Side-chain swaps in a nanobody against the N-terminal domain of RimO

The target is the N-terminal MTTase domain of RimO, the ribosomal protein uS12 methylthiotransferase, from Lawsonia intracellularis. The site is a mostly helical surface in which exposed hydrophobic side chains lie beside a run of charged residues.

Target sequence: LRCHAISLGCPKNRVDTERLLGSLGIPLTFIDYPNNADFVFINTCSFIHTAVQESVNTILQLVADVEELSEKPFIIVAGCFVGRYGEKILKKDIPEVDLWLDNKEIESWNEQILLALN

Starting nanobody (VHH) sequence: QVQLVESGGGVVQPGRSLRLSCAASGFTYEPSWMGWYRQAPGKQRELVARILGLLGATNYADSVKGRFTISRDNSKNTMYLQMNSLKPEDTAVYYCAAGVSLGGGSWEQHWGQGTQVTVSS

This is the structural model for those sequences.
């Protein structure tokens, strides 16, 4: 599977995201663009106001970037942004996202991702 | 039936302002989001601005940040796009759009017919 991963916050967050996704036990190729990706993974941060706005901008820009693709990737958004606002509100406001992963449930992310991608 | 009707387009000189309006009606469910897209001749349609229904958060294309402002007046079921400091590059057909969740993970998108904005010297 081809994955486009976006990690917000510090530069090391990208490495941590790729380590998490690499632990899924399926073959992944990380790519720099959402074009031709099987799924996109956005790891968010929401500790301060600017991090919240960065998360919103990143999610909505990604949604817009893939909107016109003939083969849209599966969109996964995870992390503190999800924990802050809750899946129910986020599903209502941004229906284009396929899977929301709350940072309080990080222990189950691998299982949830594998189930959704299957 | 959902209807989105744009108005306020026209021809203006560079540096001037326009305000677009989108009158919305016929929603069974509150829209998930509303927004403005634009399409210039020979280009793909692009997102200009979006406003989320519950969170109220906004997002803008980089090319319009600081110049355009999206807003909503729920008492009139109307969304606006205030366009300041217009440039010839802003010339396009502007579309009002809305996303609506149908429940069960399904959703759909609705579009207006568009209003022309032309910025020329």

Numbering is sequential along each chain and follows no antibody scheme. One part of the target site runs from V52 to E68 and presents V56 and L60. The other runs from Y85 to E96 and ends in K92, D93, I94, P95 and E96. All structures and binding outcomes here are computer predictions, with no measurement behind them. Each variant is compared with the baseline, the best design up to that point.

1. S106Y replaces a CDR3 serine that has no stable contact with the target. The result is a predicted gain, and the variant becomes the baseline. The tyrosine makes no lasting contact either, although binder W33 now rests against target P95. Any benefit is probably indirect, perhaps through the shape of CDR3.

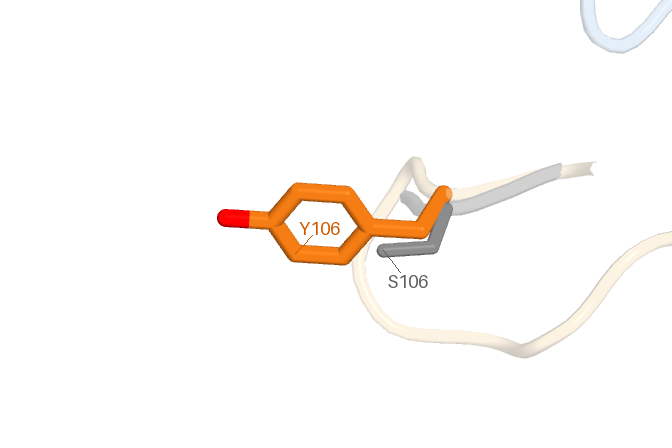
S106Y is shown with the old side chain in gray and the new in orange; target residues, blue in the close-ups, are too distant to appear here. Here and below, any dashes link polar atoms that lie close in one sampled model; the text goes by what most predictions agree on, which may be fewer bonds.

2. G103D puts a charge on a CDR3 position that does not engage the target. Predicted binding is essentially unchanged, and the swap is dropped. The aspartate finds no partner. Elsewhere, binder R50 and S101 gain hydrogen bonds to the target backbone while binder E30 and W33 lose their bonds to the target, an exchange that may cancel out.

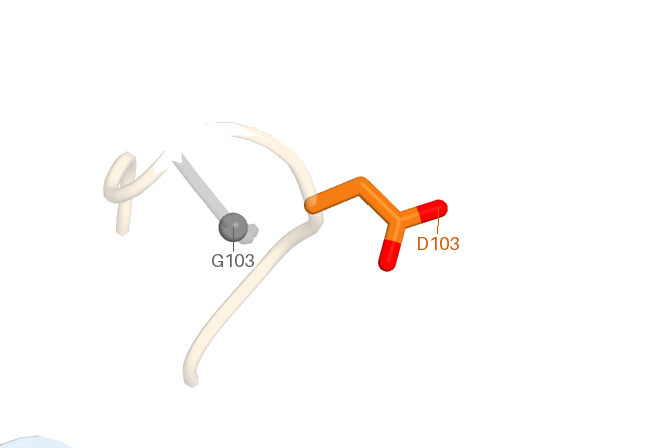
G103D is shown with no target residue near enough to draw.

3. A57I enlarges a CDR2 alanine that lies against target V56. The prediction stays level, so alanine remains. Isoleucine meets the same valine and reaches nothing new, while binder W33 leaves target P95 and binder L52 leaves target L60. The extra hydrophobic bulk appears to bring no net improvement in packing.

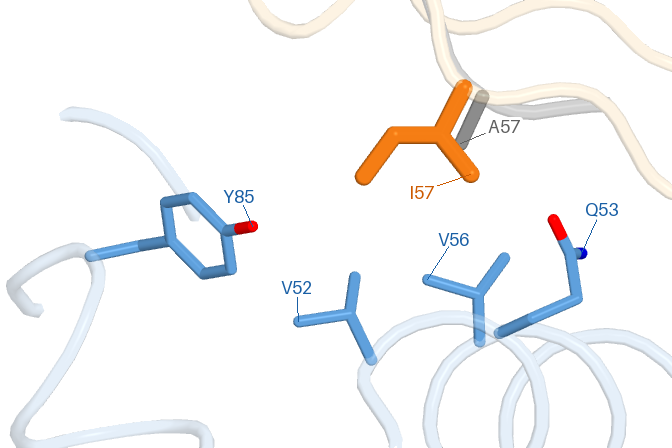
A57I is shown beside target V52, Q53, V56 and Y85.

4. G53I/L54I/S101L alters CDR2 and CDR3. Binder G53 and L54 hydrogen-bond through their backbones to target D93, L54 also lies against target I89, K92 and D93, and binder S101 has no regular partner. A slight predicted gain makes this the baseline. Binder I54 preserves the leucine's contacts, I53 only grazes target D93, and W33 loses target P95. Binder L101 now covers target K91, K92 and P95. Lysine's methylene groups and proline's ring offer a plausible seat for leucine, but no swap can be credited individually.

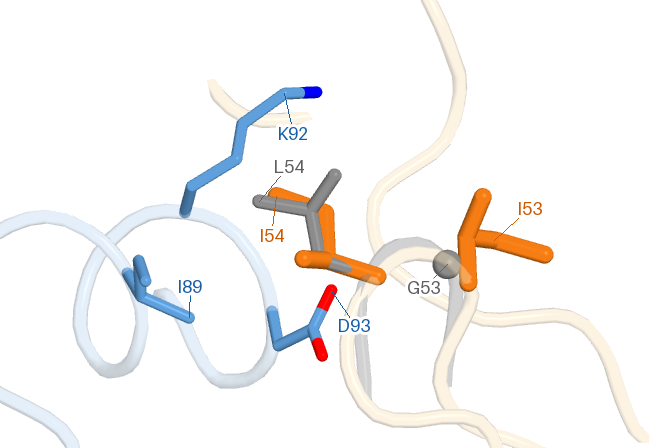
L54I and G53I are shown with target I89, K92 and D93.

5. A57I is applied to the new baseline, where the alanine still touches target V56. Again there is no appreciable predicted change, and the swap is not kept. Isoleucine retains that contact. Binder Q44 reaches target E68 and binder W33 regains target P95, but binder L47, L52 and L101 each give up some packing, which may offset those additions.

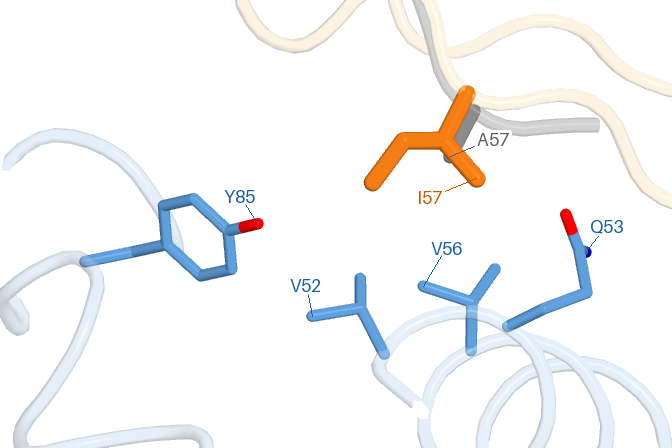
A57I appears with target V52, Q53, V56 and Y85 around it.

6. A57I/Q109T combines the same swap next to target V56 with replacement of a CDR3 glutamine that hydrogen-bonds to target E67. The pair yields a slight predicted gain and is carried forward. Binder I57 stays on target V56, T109 has no persistent contact, and binder L52 loses target L60. The glutamine's bond therefore seems dispensable. Since A57I alone is neutral, the gain probably comes from Q109T or the combination, though the contacts do not show how.

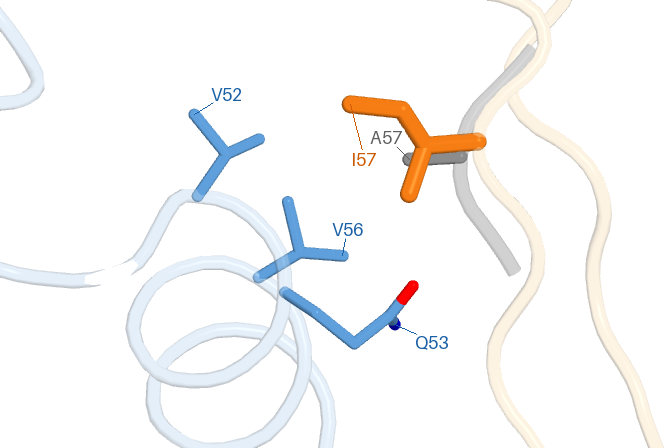
A57I is shown with target V52, Q53 and V56.

7. N59F replaces a CDR2 asparagine that hydrogen-bonds to target N57 and touches target L60. Neither a gain nor a loss is predicted, and the baseline stands. The ring spreads over target N57, L60 and Q61, while binder L101 loses target K91. Broader packing may roughly repay the missing hydrogen bond.

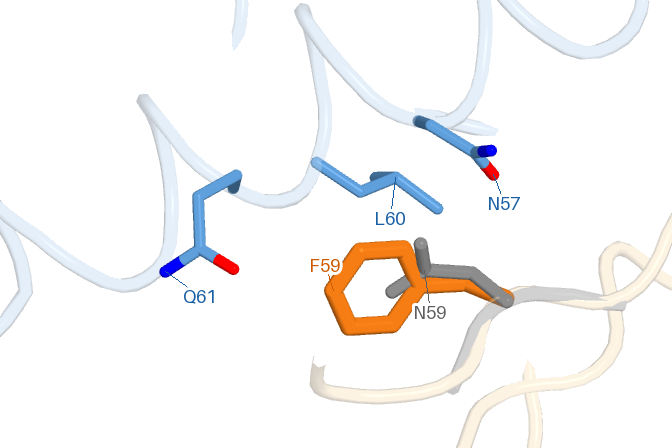
N59F is shown against target N57, L60 and Q61.

8. I53G/I57A/Y106G shrinks three binder side chains: I53 brushes target D93, I57 touches target V56, and Y106 has no steady partner. Predicted binding is about the same, and the swaps are set aside. Binder G53 recovers its backbone bond to target D93 and A57 still reaches target V56, while binder W33 loses its bond to target E96. Bulk at these positions seems unnecessary in this setting, although opposing effects could be hidden. The result also suggests that the gain in variant 1 does not depend on an aromatic ring as such.

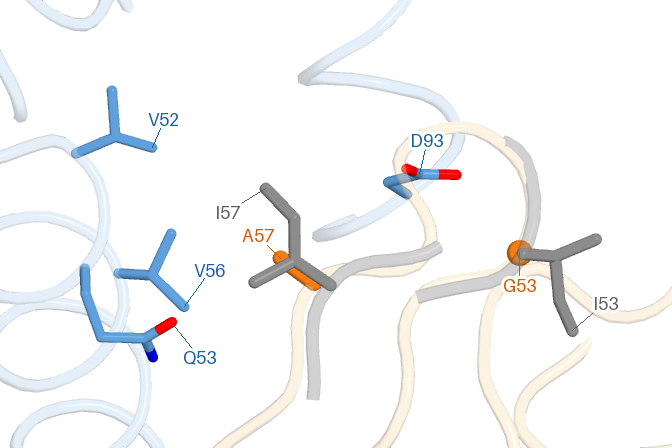
I57A and I53G are shown with target V52, Q53, V56 and D93.

9. S32L/L52H/W107Y changes all three CDRs. Binder S32 hydrogen-bonds to the backbone of target K92 and touches D93 and P95. Binder L52 lies on target D93 and I94, and binder W107 covers target P95 and E96 while bonding to the P95 backbone. The predicted loss is large, and the variant is discarded. The nanobody can no longer be placed reliably, so no new contacts can be assigned. Removing a hydroxyl, making a hydrophobic position polar and shrinking a ring could each disturb the fit to this segment.

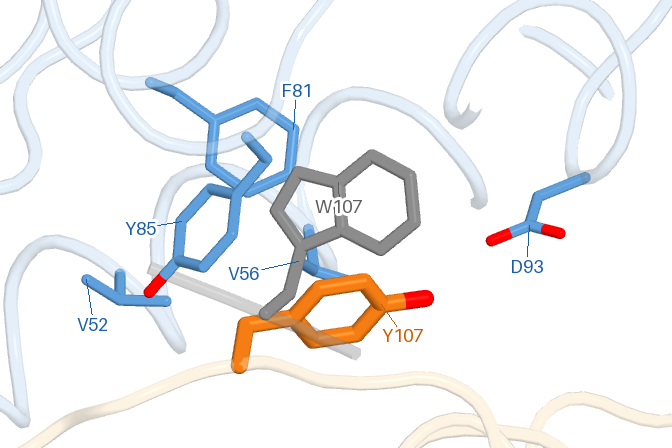
W107Y is shown with target V52, V56, F81, Y85 and D93, the old binder superimposed on the new.

10. S32L/I54W replaces the binder serine bonded to the backbone of target K92 and the isoleucine seated on target I89, K92 and D93. A large predicted loss follows, leaving the baseline in place. The modelled orientation is again too uncertain for contacts to be read. S32L is common to this variant and the previous one, which suggests that the position needs a small polar residue, but tryptophan could also crowd CDR2.

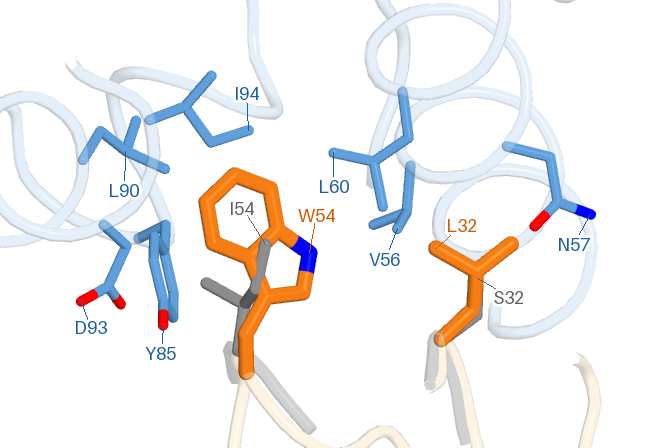
I54W and S32L are shown, binders superimposed, with target residues including V56, L60, Y85 and D93.

11. T58S removes a methyl group from a CDR2 threonine whose backbone hydrogen-bonds to target Q53. This brings a predicted loss, and threonine is retained. The backbone bond survives. Binder L52 gains packing on target V56 and L60, while binder L55 loses target I89 and binder L101 loses target K91. Serine favors an extended backbone less than threonine does, so it may support CDR2 less well.

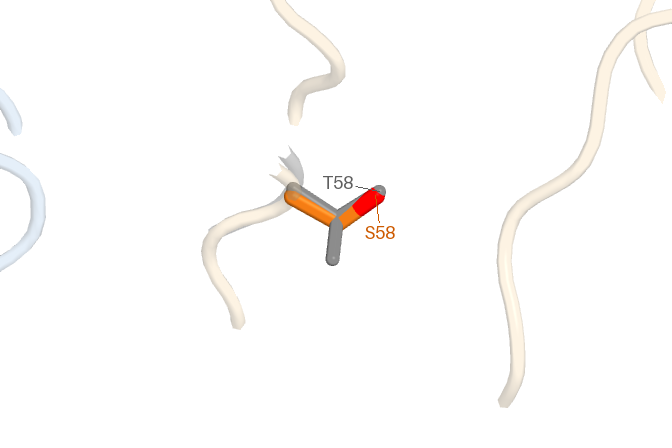
T58S is shown with no target residue within drawing range.

12. S32Y/W33N/W107D replaces three binder residues that surround target P95. They also hydrogen-bond to the target: S32 to the K92 backbone, W33 to E96, and W107 to the P95 backbone. The variant is rejected with a large predicted loss. Binder Y32 touches target K92, and N33 and D107 still touch target P95, but those hydrogen bonds are gone. Small polar side chains probably cover proline less well than tryptophans, and the aspartate may be repelled by target E96.

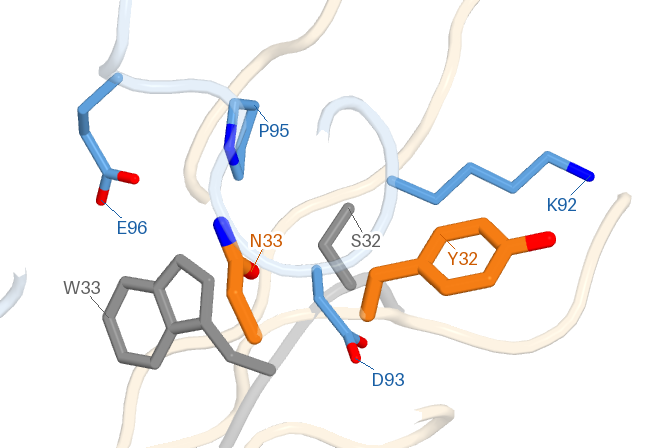
W33N and S32Y are shown with target K92, D93, P95 and E96.

13. R50V/N59Q/W107I removes the binder arginine that forms a salt bridge with target E96 and touches L60. It also replaces the asparagine on target N57 and L60 and the tryptophan on target P95 and E96. The outcome is a large predicted loss, and none of the swaps is kept. The nanobody shifts position, with its Q59 moving onto target V52, Q53 and V56 and its T58 losing the bond to target Q53. Binder V50 keeps target L60 and binder I107 keeps target P95 and E96, but neither can make its predecessor's polar interaction. Those interactions may help fix the orientation.

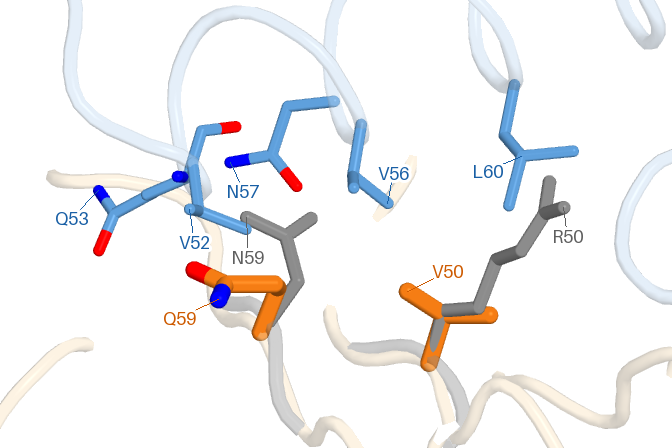
N59Q and R50V are shown, binders superimposed, with target V52, Q53, V56, N57 and L60.

14. T58Y places an aromatic ring at the CDR2 position whose backbone bonds to target Q53. It gives a slight predicted gain and becomes the baseline. The bond persists, and the ring adds no direct contact. In the binder framework, R45 gains a salt bridge with target E67 and a backbone bond to E68, and L47 meets target L60. Binder S32 loses packing, and W33 loses its bond to target E96. Together with T58S, this suggests that a larger side chain suited to an extended backbone helps indirectly.

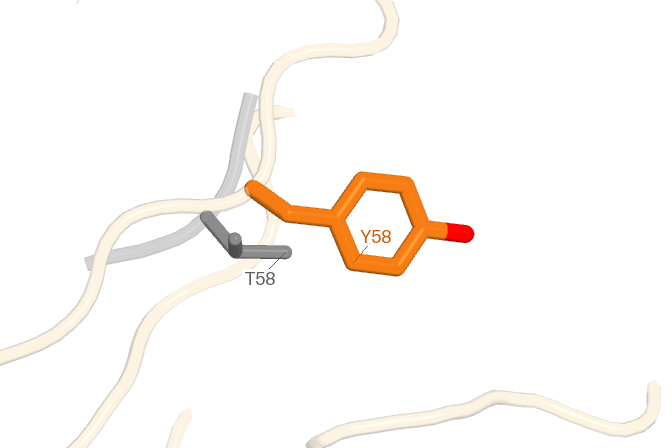
T58Y is shown without target residues, none being close enough.

15. L101G removes the CDR3 side chain that lies over target K92 and P95. Predicted binding holds steady, and leucine stays in the baseline. Glycine makes no stable contact, but binder S32 picks up packing on target K92 and binder I54 on target I89. These adjustments may compensate for the missing leucine.

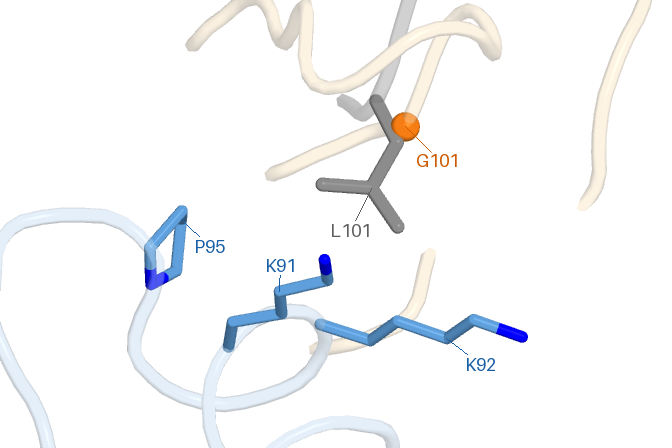
L101G is shown near target K91, K92 and P95.

16. L101A trims the same leucine, on target K92 and P95, to a methyl group. The prediction is again flat, and the swap is not adopted. Alanine only skims target K92, while binder S32 and I54 adjust as before. Both this variant and L101G lose the salt bridge from binder R45 to target E67 and the bond from binder W107 to the target P95 backbone. Neither interaction, nor the leucine, appears essential.

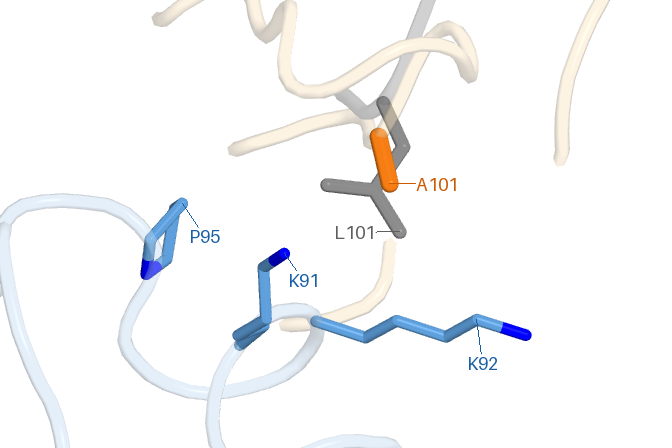
L101A is shown near target K91, K92 and P95.

17. I54L/I57A/L101S restores three starting residues. Binder I54 contacts target K92 and D93, binder I57 contacts target V56, and binder L101 contacts target K92 and P95. A large predicted loss results, and the baseline is unchanged. Binder L54 keeps the isoleucine's contacts and S101 still touches target K92, but A57 no longer reaches target V56, and binder I53 loses its backbone bond to target D93. Small residues at binder positions 57 and 101 are tolerated in other variants, so the cause may be leucine next to I53 or the swaps in combination. The contacts do not fully explain the size of the loss.

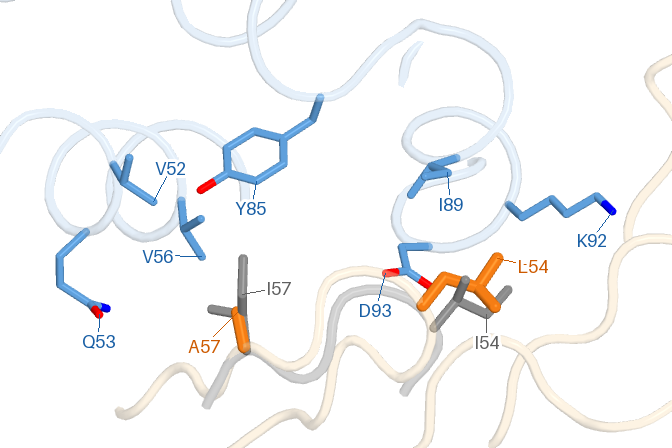
I54L and I57A are shown with target residues including V56, I89, K92 and D93.

The best design overall is variant 14, which carries G53I/L54I/A57I/T58Y/S101L/S106Y/Q109T. It shows a large predicted gain over the start, and its interface is modelled with confidence.

Final sequence: QVQLVESGGGVVQPGRSLRLSCAASGFTYEPSWMGWYRQAPGKQRELVARILIILGIYNYADSVKGRFTISRDNSKNTMYLQMNSLKPEDTAVYYCAAGVLLGGGYWETHWGQGTQVTVSS

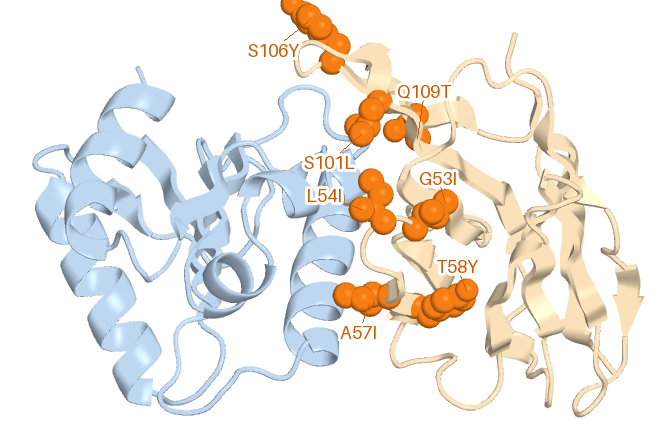
The final complex is shown with the target in pale blue, the binder in pale orange and the side chains that differ from the start as orange spheres.

The predictions favor a binder that closely fits the target segment from K92 to E96. A small polar residue at binder position 32 bonds to the target K92 backbone, binder tryptophans 33 and 107 cover target P95, and binder R50 pairs with target E96. The backbone of binder residues 53 to 55 hydrogen-bonds to target D93, while aliphatic side chains at binder positions 52, 54, 55 and 57 lie across target V56, Y85, I89, K92 and I94. At binder position 58, tyrosine is slightly preferred to threonine, and serine is disfavored.

Binder positions 59, 101 and 103 tolerate the single swaps tried, and added contact there does not reliably improve predicted binding. The predictions argue against bulk at binder position 32, replacing R50 or the tryptophans at 33 and 107, and reverting 54, 57 and 101 together. Each of these warnings rests on combined swaps, so it applies more firmly to the group of changes than to any one residue.